# Minibinder design review: a bacterial DUF2442 domain-containing protein

The target is a bacterial DUF2442 domain-containing protein.

Target sequence: MLKVKNVIANDDYTLFVELSDGRSGIFDVKPYLEKGVFTQLQDLSYFKQVKPFFCGIVWPNEQDLSADTLVHGLKQVKAA

Starting minibinder sequence: SDPKVEEALRLYEQIKEAYNRPGGGTEEAREERKNLRRRAIALVKELVKEGKTEKLPEILEDVKDVLQ

Folding the sequences together gives this model.
Amino acid sequence: MLKVKNVIANDDYTLFVELSDGRSGIFDVKPYLEKGVFTQLQDLSYFKQVKPFFCGIVWPNEQDLSADTLVHGLKQVKAA
Amino acid sequence: SDPKVEEALRLYEQIKEAYNRPGGGTEEAREERKNLRRRAIALVKELVKEGKTEKLPEILEDVKDVLQ
Repeated sequence: MLKVKNVIANDDYTLFVELSDGRSGIFDVKPYLEKGVFTQLQDLSYFKQVKPFFCGIVWPNEQDLSADTLVHGLKQVKAA
Repeated sequence: SDPKVEEALRLYEQIKEAYNRPGGGTEEAREERKNLRRRAIALVKELVKEGKTEKLPEILEDVKDVLQ
């Protein structure tokens, strides 16, 4: 069972995501910004209000991304 | 055994499965997750008021920011 341990919103509309199985990386939210309920995320201060919630992440008006979606879009963070 | 506690535990399992199921990007999948989490939050709020959360440490941790 995969959960989100931590999420940090960046100024470039990407998220740093840490998952319960030890994976972490960058998830690009930009492809979502033109899709219906996600258009509100274009407000950067609103975008930064994201939190872990159950097995995914959520914004205050209940836009959400599941852990499955996040893991399939994560780009591994390089150590150096 | 409290039926609300048992329902909350069952809903939590359904939520974990829904969030880990492939194909979660559709509006239908998003609506399913929204329905499940709203139901779970309502039950947990009732159980907190009744002091019946001893079996729910994981679900409480997941919803702590919404409960406050």

All structures and effects on binding described here are computed, not measured.

## 1. Arg33 to Met

In silico, the affinity of the Arg33 to Met mutant falls far below that of the starting design, which remains the reference. Arg33, on the binder's second helix, forms a salt bridge with target Asp64 and rests against target Ser66. Methionine is long but uncharged, so it cannot keep the bridge. The mutant has no reliable modelled placement, which suggests that this arginine helps anchor the binder.

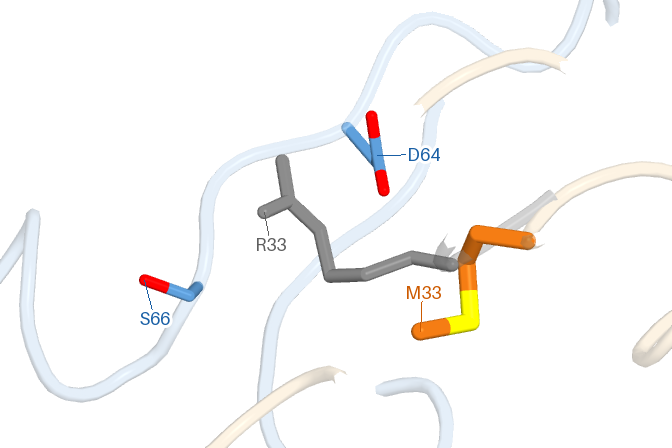
Arg33 to Met beside target Asp64 and Ser66, with the old side chain in gray, the new one in orange and target residues in blue. Each close-up shows one of several predicted models, with close polar atoms joined by dashes; only those that persist from model to model count as bonds in the text.

## 2. Gly25 to Glu and Asp62 to Glu

Together, Gly25 to Glu and Asp62 to Glu render the binder more potent in the prediction, and this mutant becomes the reference. In the loop after the first helix, Gly25 only grazes target Thr69, whereas Glu25 hydrogen-bonds to it and also meets target Tyr32. On the third helix, the longer Glu62 keeps the aspartate's salt bridge to target Lys3 and its contact with target Phe54, adding a hydrogen bond to the Phe54 backbone. Binder Tyr12 loses its hydrogen bond to Lys3. Either change, or both, could account for the gain.

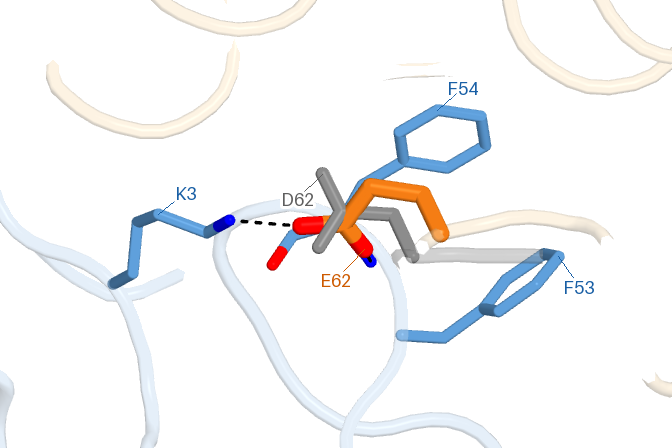
Asp62 to Glu, with target Lys3, Phe53 and Phe54.

## 3. Tyr19 to Asp

Predicted binding after Tyr19 to Asp is far better than that of the reference, and the change is carried forward. Tyr19, on the first helix, lies across target Phe54, Cys55, Gly56 and Ser66 and hydrogen-bonds to target Asp64. Aspartate gives up most of this but stays against Cys55 and forms hydrogen bonds to the backbone of Cys55 and Gly56. The main-chain bonds to target Ala67 and Asp68 persist.

A short carboxylate suits exposed backbone amides. The new bonds apparently outweigh both the like charge of nearby Asp64 and the loss of two salt bridges, from binder Arg30 to Asp64 and from binder Arg37 to target Glu62.

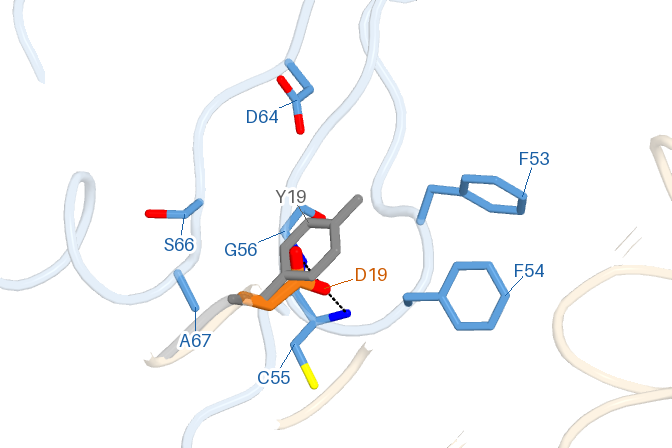
Tyr19 to Asp, with target residues including Cys55, Gly56, Asp64 and Ala67.

## 4. Leu11 to Ile

If Leu11 is changed to Ile, binding is expected to stay flat, and the reference is kept. Neither residue at this first-helix position makes lasting contact with the target, and the two are alike in size and hydrophobicity.

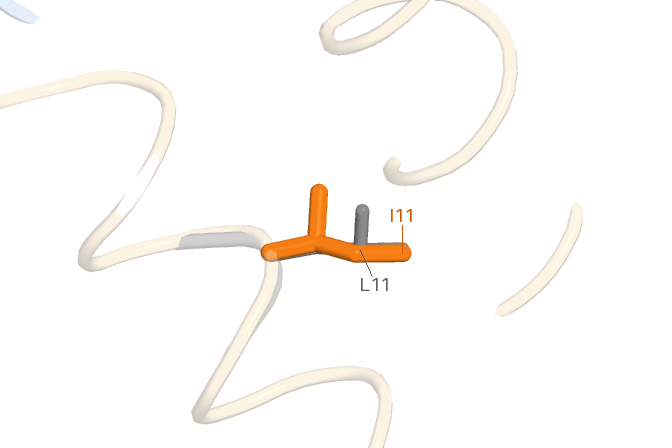
Leu11 to Ile, with no target residue near enough to be drawn.

## 5. Asp19 to Val and Glu62 to Ile

With Asp19 to Val and Glu62 to Ile, computed affinity declines sharply, so neither change is kept. Val19 retains the contact with target Cys55 and the main-chain bonds, but cannot hydrogen-bond through its side chain to Cys55 or Gly56. Ile62 still touches target Phe54 but loses the bond to its backbone and the salt bridge to target Lys3. New contacts, including a bridge from binder Glu61 to Lys3, evidently do not compensate. The lost polar bonds are the likely cost, though the two positions cannot be separated here.

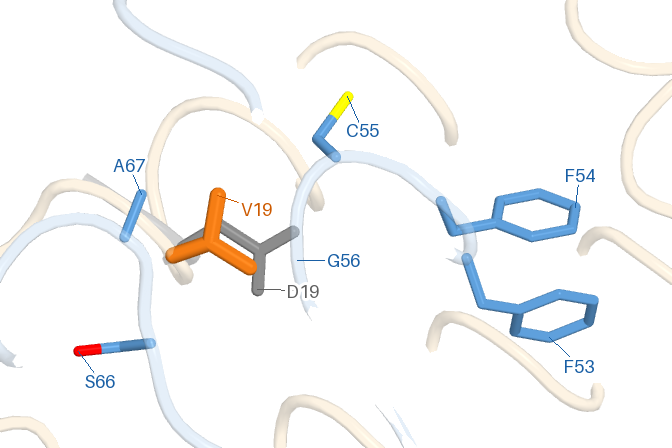
Asp19 to Val, with target residues including Cys55, Gly56 and Ala67.

## 6. Arg37 to Val

Arg37 to Val makes the binder far less potent in the model, and the reference stands. From the second helix, Arg37 lies against target Phe53 and Phe54 and forms a salt bridge with target Asp64. Valine has neither the reach nor the charge to do both jobs, which probably explains why the mutant finds no dependable position on the target.

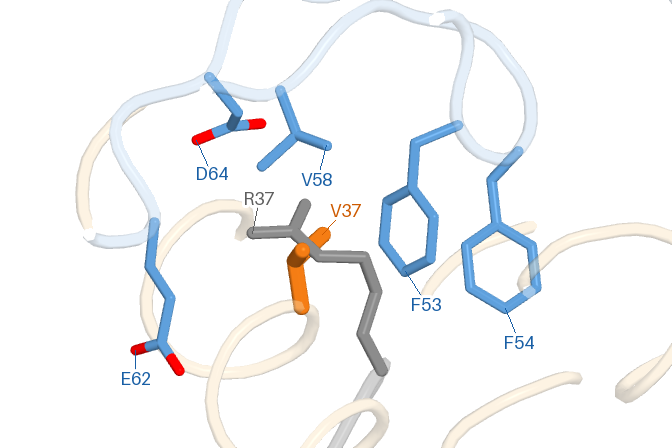
Arg37 to Val, with target residues including Phe53, Phe54 and Asp64.

## 7. Glu17 to Asp

Modelled binding after Glu17 to Asp is on par with that of the reference, which is retained. Glu17, on the first helix, leans on target Met1, and the shorter aspartate only brushes it. This contact seems to contribute little.

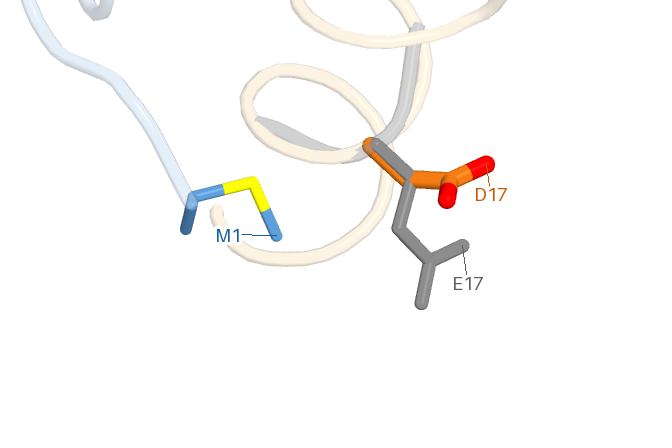
Glu17 to Asp, with target Met1.

## 8. Arg33 to Phe

If Arg33 becomes Phe, predicted binding drops steeply, and the change is dropped. The salt bridge to target Asp64 and the contact with target Ser66 disappear. The binder sits differently on the target, with Phe33 against target Met1, Phe54 and Cys55. As with methionine, losing the charge appears to unseat the original arrangement.

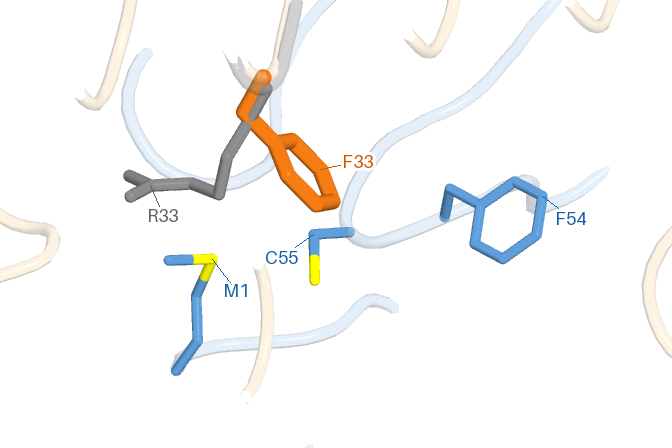
Arg33 to Phe, with the old binder laid onto the new pose beside target Met1, Phe54 and Cys55.

## 9. Pro22 to Arg and Glu62 to Tyr

In silico, the mutant combining Pro22 to Arg and Glu62 to Tyr has much lower affinity than the reference and is set aside. In the loop, Pro22 makes only glancing contact with target Asp68, and arginine does little more, skimming Asp68 and target His72. Tyr62 stays against target Phe54 but, like isoleucine, loses the Phe54 backbone bond and the bridge to target Lys3. This again points to a need for the carboxylate, although removing proline may also loosen the loop.

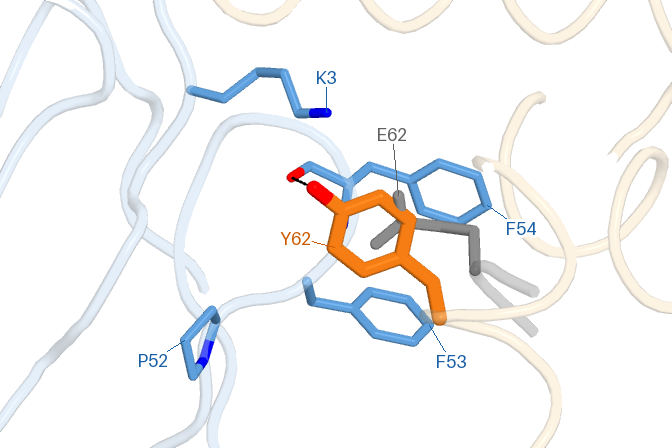
Glu62 to Tyr, with target Lys3, Pro52, Phe53 and Phe54.

## 10. Ala40 to Leu

Ala40 to Leu renders the binder more potent in the prediction, making this mutant the new reference. Ala40, on the second helix, has no persistent target contact, while leucine reaches target Phe54. Extra hydrophobic cover for that ring plausibly explains the gain. It comes even though binder Glu25 loses its contact with target Leu65 and its hydrogen bonds to target Thr69 and the Ser66 backbone.

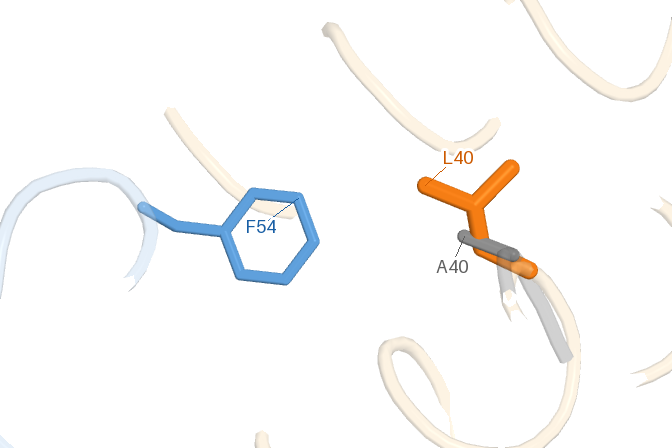
Ala40 to Leu, with target Phe54.

## 11. Arg33 to Leu

Computed binding after Arg33 to Leu is far worse than that of the reference, so arginine stays. Leucine cannot form the salt bridge with target Asp64, and no trustworthy bound arrangement emerges. Flexible, aromatic and branched hydrophobic replacements all fare badly here, which argues that the position needs arginine's charged, polar tip.

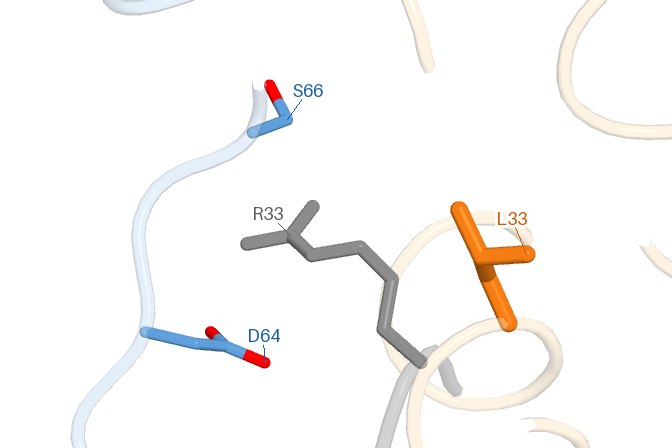
Arg33 to Leu, with target Asp64 and Ser66.

## 12. Asn20 to Asp

If Asn20 is changed to Asp, binding is expected to fall heavily, and the reference holds. At the end of the first helix, Asn20 touches target Met1 and Leu2 and hydrogen-bonds to the Leu2 backbone. Aspartate keeps only the Met1 contact, and neighboring binder Asp19 loses its bond to target Gly56. Binder Glu25 regains its earlier contacts, to no avail. The likely problem is that aspartate lacks asparagine's hydrogen-bond donor and puts a second negative charge beside Asp19.

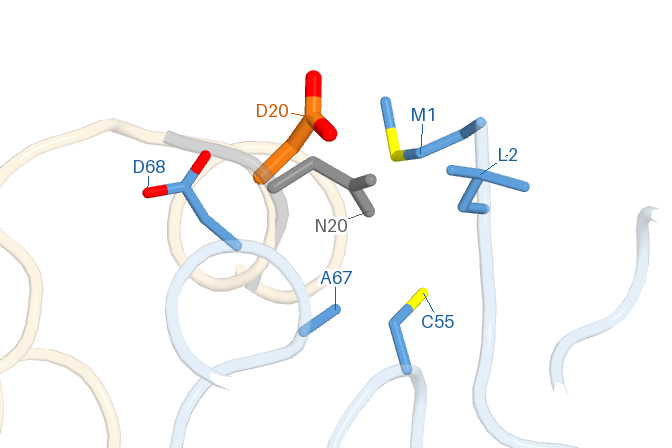
Asn20 to Asp, with target residues including Met1, Leu2 and Cys55.

## 13. Asp19 to Trp

The computed affinity of the Asp19 to Trp mutant is far below that of the reference, and aspartate is retained. Tryptophan spreads over target Leu2, Val4, Cys55, Gly56, Ser66, Ala67 and Leu70 and hydrogen-bonds to the target Leu65 backbone. However, the bonds to the Cys55 and Gly56 backbone vanish, as do the main-chain bond to target Asp68 and binder Glu62's bridge to target Lys3. Tyrosine, valine and tryptophan all lack aspartate's bonds to Cys55 and Gly56, suggesting that these matter more than broad contact.

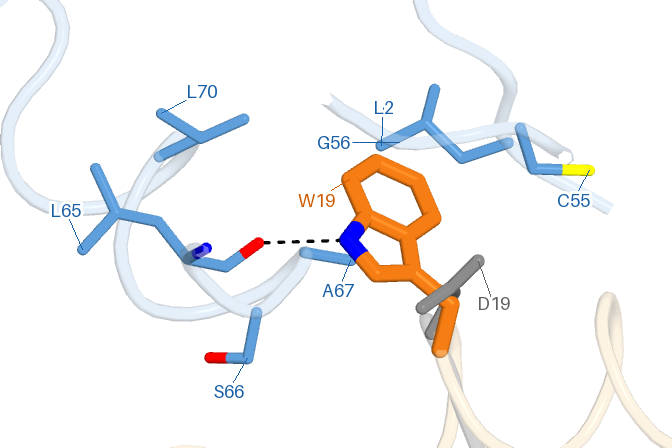
Asp19 to Trp, with target residues including Leu2, Cys55, Gly56, Leu65 and Leu70.

## 14. Asn35 to Glu

Asn35 to Glu leaves the binder neither more nor less potent in the model, and it is not adopted. This second-helix position makes no regular target contact with either side chain, so the added charge has no evident partner there.

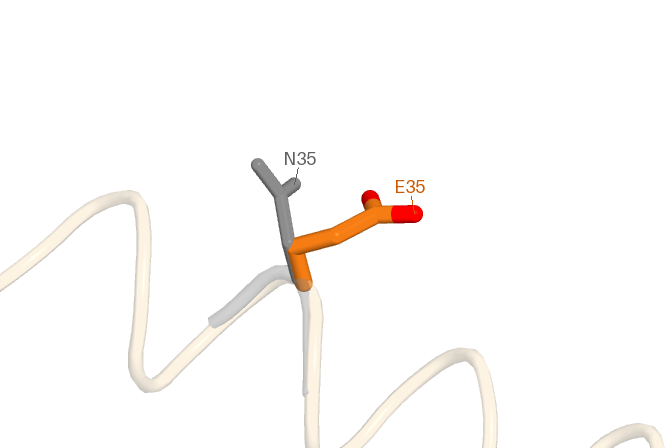
Asn35 to Glu, with no target residue close enough to appear.

## 15. Glu25 to Asp and Arg37 to Glu

Predicted binding after Glu25 to Asp and Arg37 to Glu is much worse than that of the reference, and both are discarded. Glu25 simply touches target Thr69, while Asp25 hydrogen-bonds to target Ser66 and Thr69 but comes close to target Asp64. Glu37 still lies against target Phe53 and Phe54, yet replaces the Asp64 salt bridge with another like charge. Repulsion is a reasonable explanation. The valine result makes position 37 the stronger suspect, without clearing Asp25.

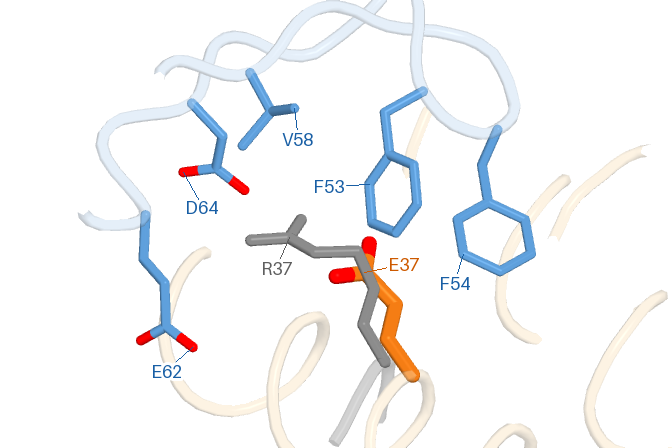
Arg37 to Glu, with target residues including Phe53, Phe54, Glu62 and Asp64.

## 16. Arg30 to Trp

If Arg30 becomes Trp, modelled binding stays flat, and the reference is unchanged. Arg30, early in the second helix, rests on target Phe38. Tryptophan keeps that contact, adds target Tyr32 and Lys35, and hydrogen-bonds to the target Asp64 backbone, while binder Arg33 slips off target Ser66. The larger footprint brings no clear benefit.

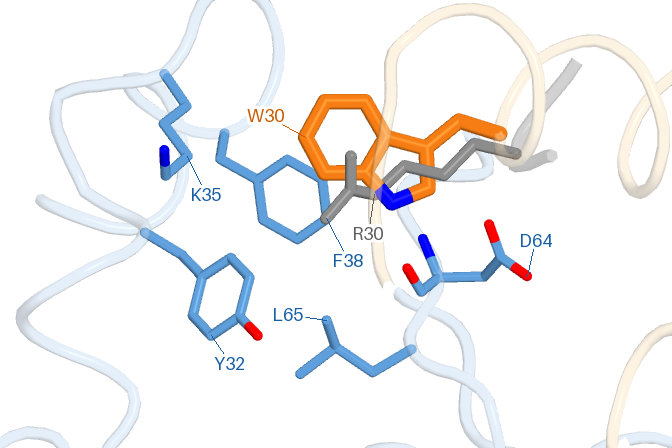
Arg30 to Trp, with target Tyr32, Lys35, Phe38, Asp64 and Leu65.

## 17. Tyr12 to Ile

In silico, Tyr12 to Ile lowers affinity greatly relative to the reference, so tyrosine stays. Both side chains contact target Phe54 from the first helix. Binder Arg37, however, leaves Phe54 and picks up target Val58 and the backbone of target Glu62. The aromatic ring may help organize the packing around Phe54, but the contacts do not fully explain so large a drop.

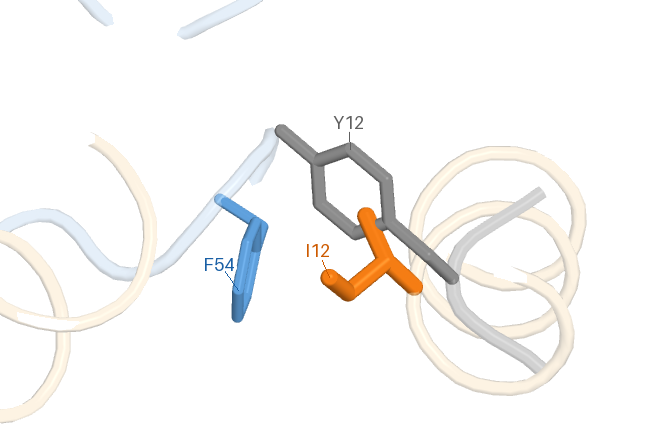
Tyr12 to Ile, with target Phe54.

## 18. Arg30 to His

Arg30 to His leaves predicted potency about where it is, and the reference is kept. Histidine preserves the contact with target Phe38 and hydrogen-bonds to both the side chain and backbone of target Asp64. Binder Ile41 also meets target Phe53. As with tryptophan, added contacts make little difference, so position 30 looks tolerant.

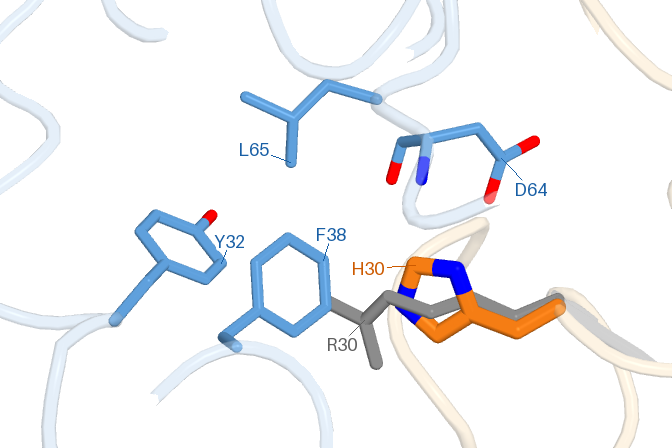
Arg30 to His, with target Tyr32, Phe38, Asp64 and Leu65.

## 19. Arg21 to Tyr and Glu25 to Asn

Computed binding after Arg21 to Tyr and Glu25 to Asn is far worse than that of the reference, and neither is carried forward. Both loop positions gain contacts. Arg21 hardly reaches target Asp68, whereas Tyr21 makes a main-chain bond to it and lies against Asp68, Thr69 and His72 of the target. Asn25 keeps the Thr69 contact and hydrogen-bonds to target Tyr32. Meanwhile, binder Asp19 shifts toward target Ser66 and loses its bonds to Cys55 and Gly56. That displacement is the probable cost, though it cannot be assigned to either change alone.

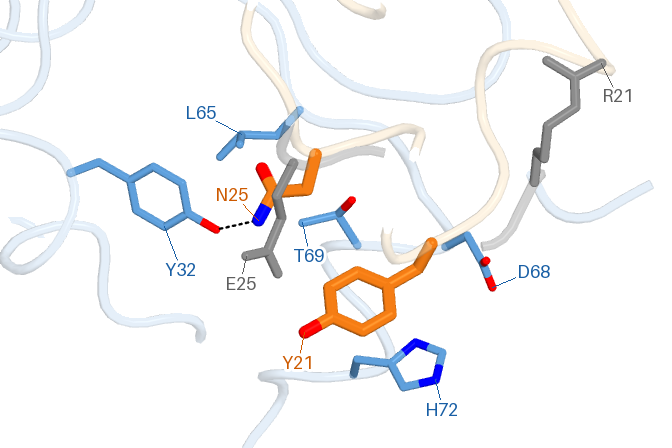
Glu25 to Asn and Arg21 to Tyr, with target Tyr32, Leu65, Asp68, Thr69 and His72.

## The final design

The best design overall is mutant 10, which carries Tyr19 to Asp, Gly25 to Glu, Ala40 to Leu and Asp62 to Glu. It is predicted to bind far better than the starting design, and its interface is modelled with confidence.

Final sequence: SDPKVEEALRLYEQIKEADNRPGGETEEAREERKNLRRRLIALVKELVKEGKTEKLPEILEEVKDVLQ

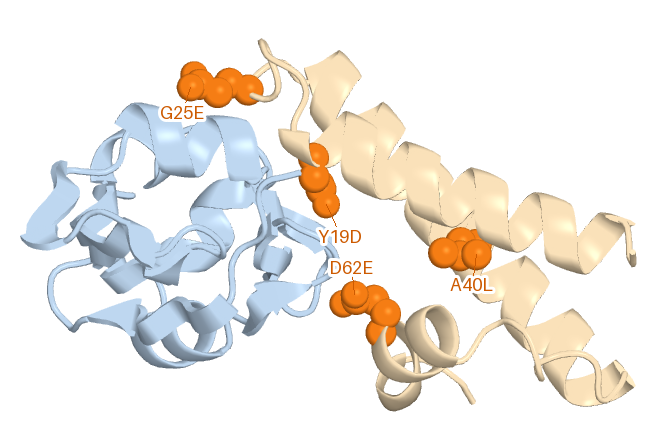
The whole final complex, with the target in pale blue, the binder in pale orange and the side chains that differ from the start as orange spheres.

## What this target wants from a binder

The predictions favor hydrophobic cover for target Phe53 and Phe54. Binder Tyr12, Ile15, Leu40 and Val63 gather around Phe54, Val66 meets Phe53, and Arg37 spans both. Leucine is preferred to alanine at position 40, and tyrosine to isoleucine at 12.

They also favor specific polar partners around that patch. Binder Arg33 and Arg37 pair with target Asp64. A short acid at binder position 19 bonds to the target backbone at Cys55 and Gly56, and the neutral amide of Asn20 bonds to the backbone of target Leu2. Glutamate at binder position 62 links target Lys3 and the Phe54 backbone, although this position and Glu25 are only ever tested in paired changes.

Binder positions 11, 17, 30 and 35 tolerate the substitutions tried, with no predicted gain. The results argue against removing either arginine that pairs with Asp64, placing an acid at 20 or 37, replacing the acids at 19 or 62 with hydrophobic or aromatic residues, and adding loop contacts that pull Asp19 away from its backbone partners.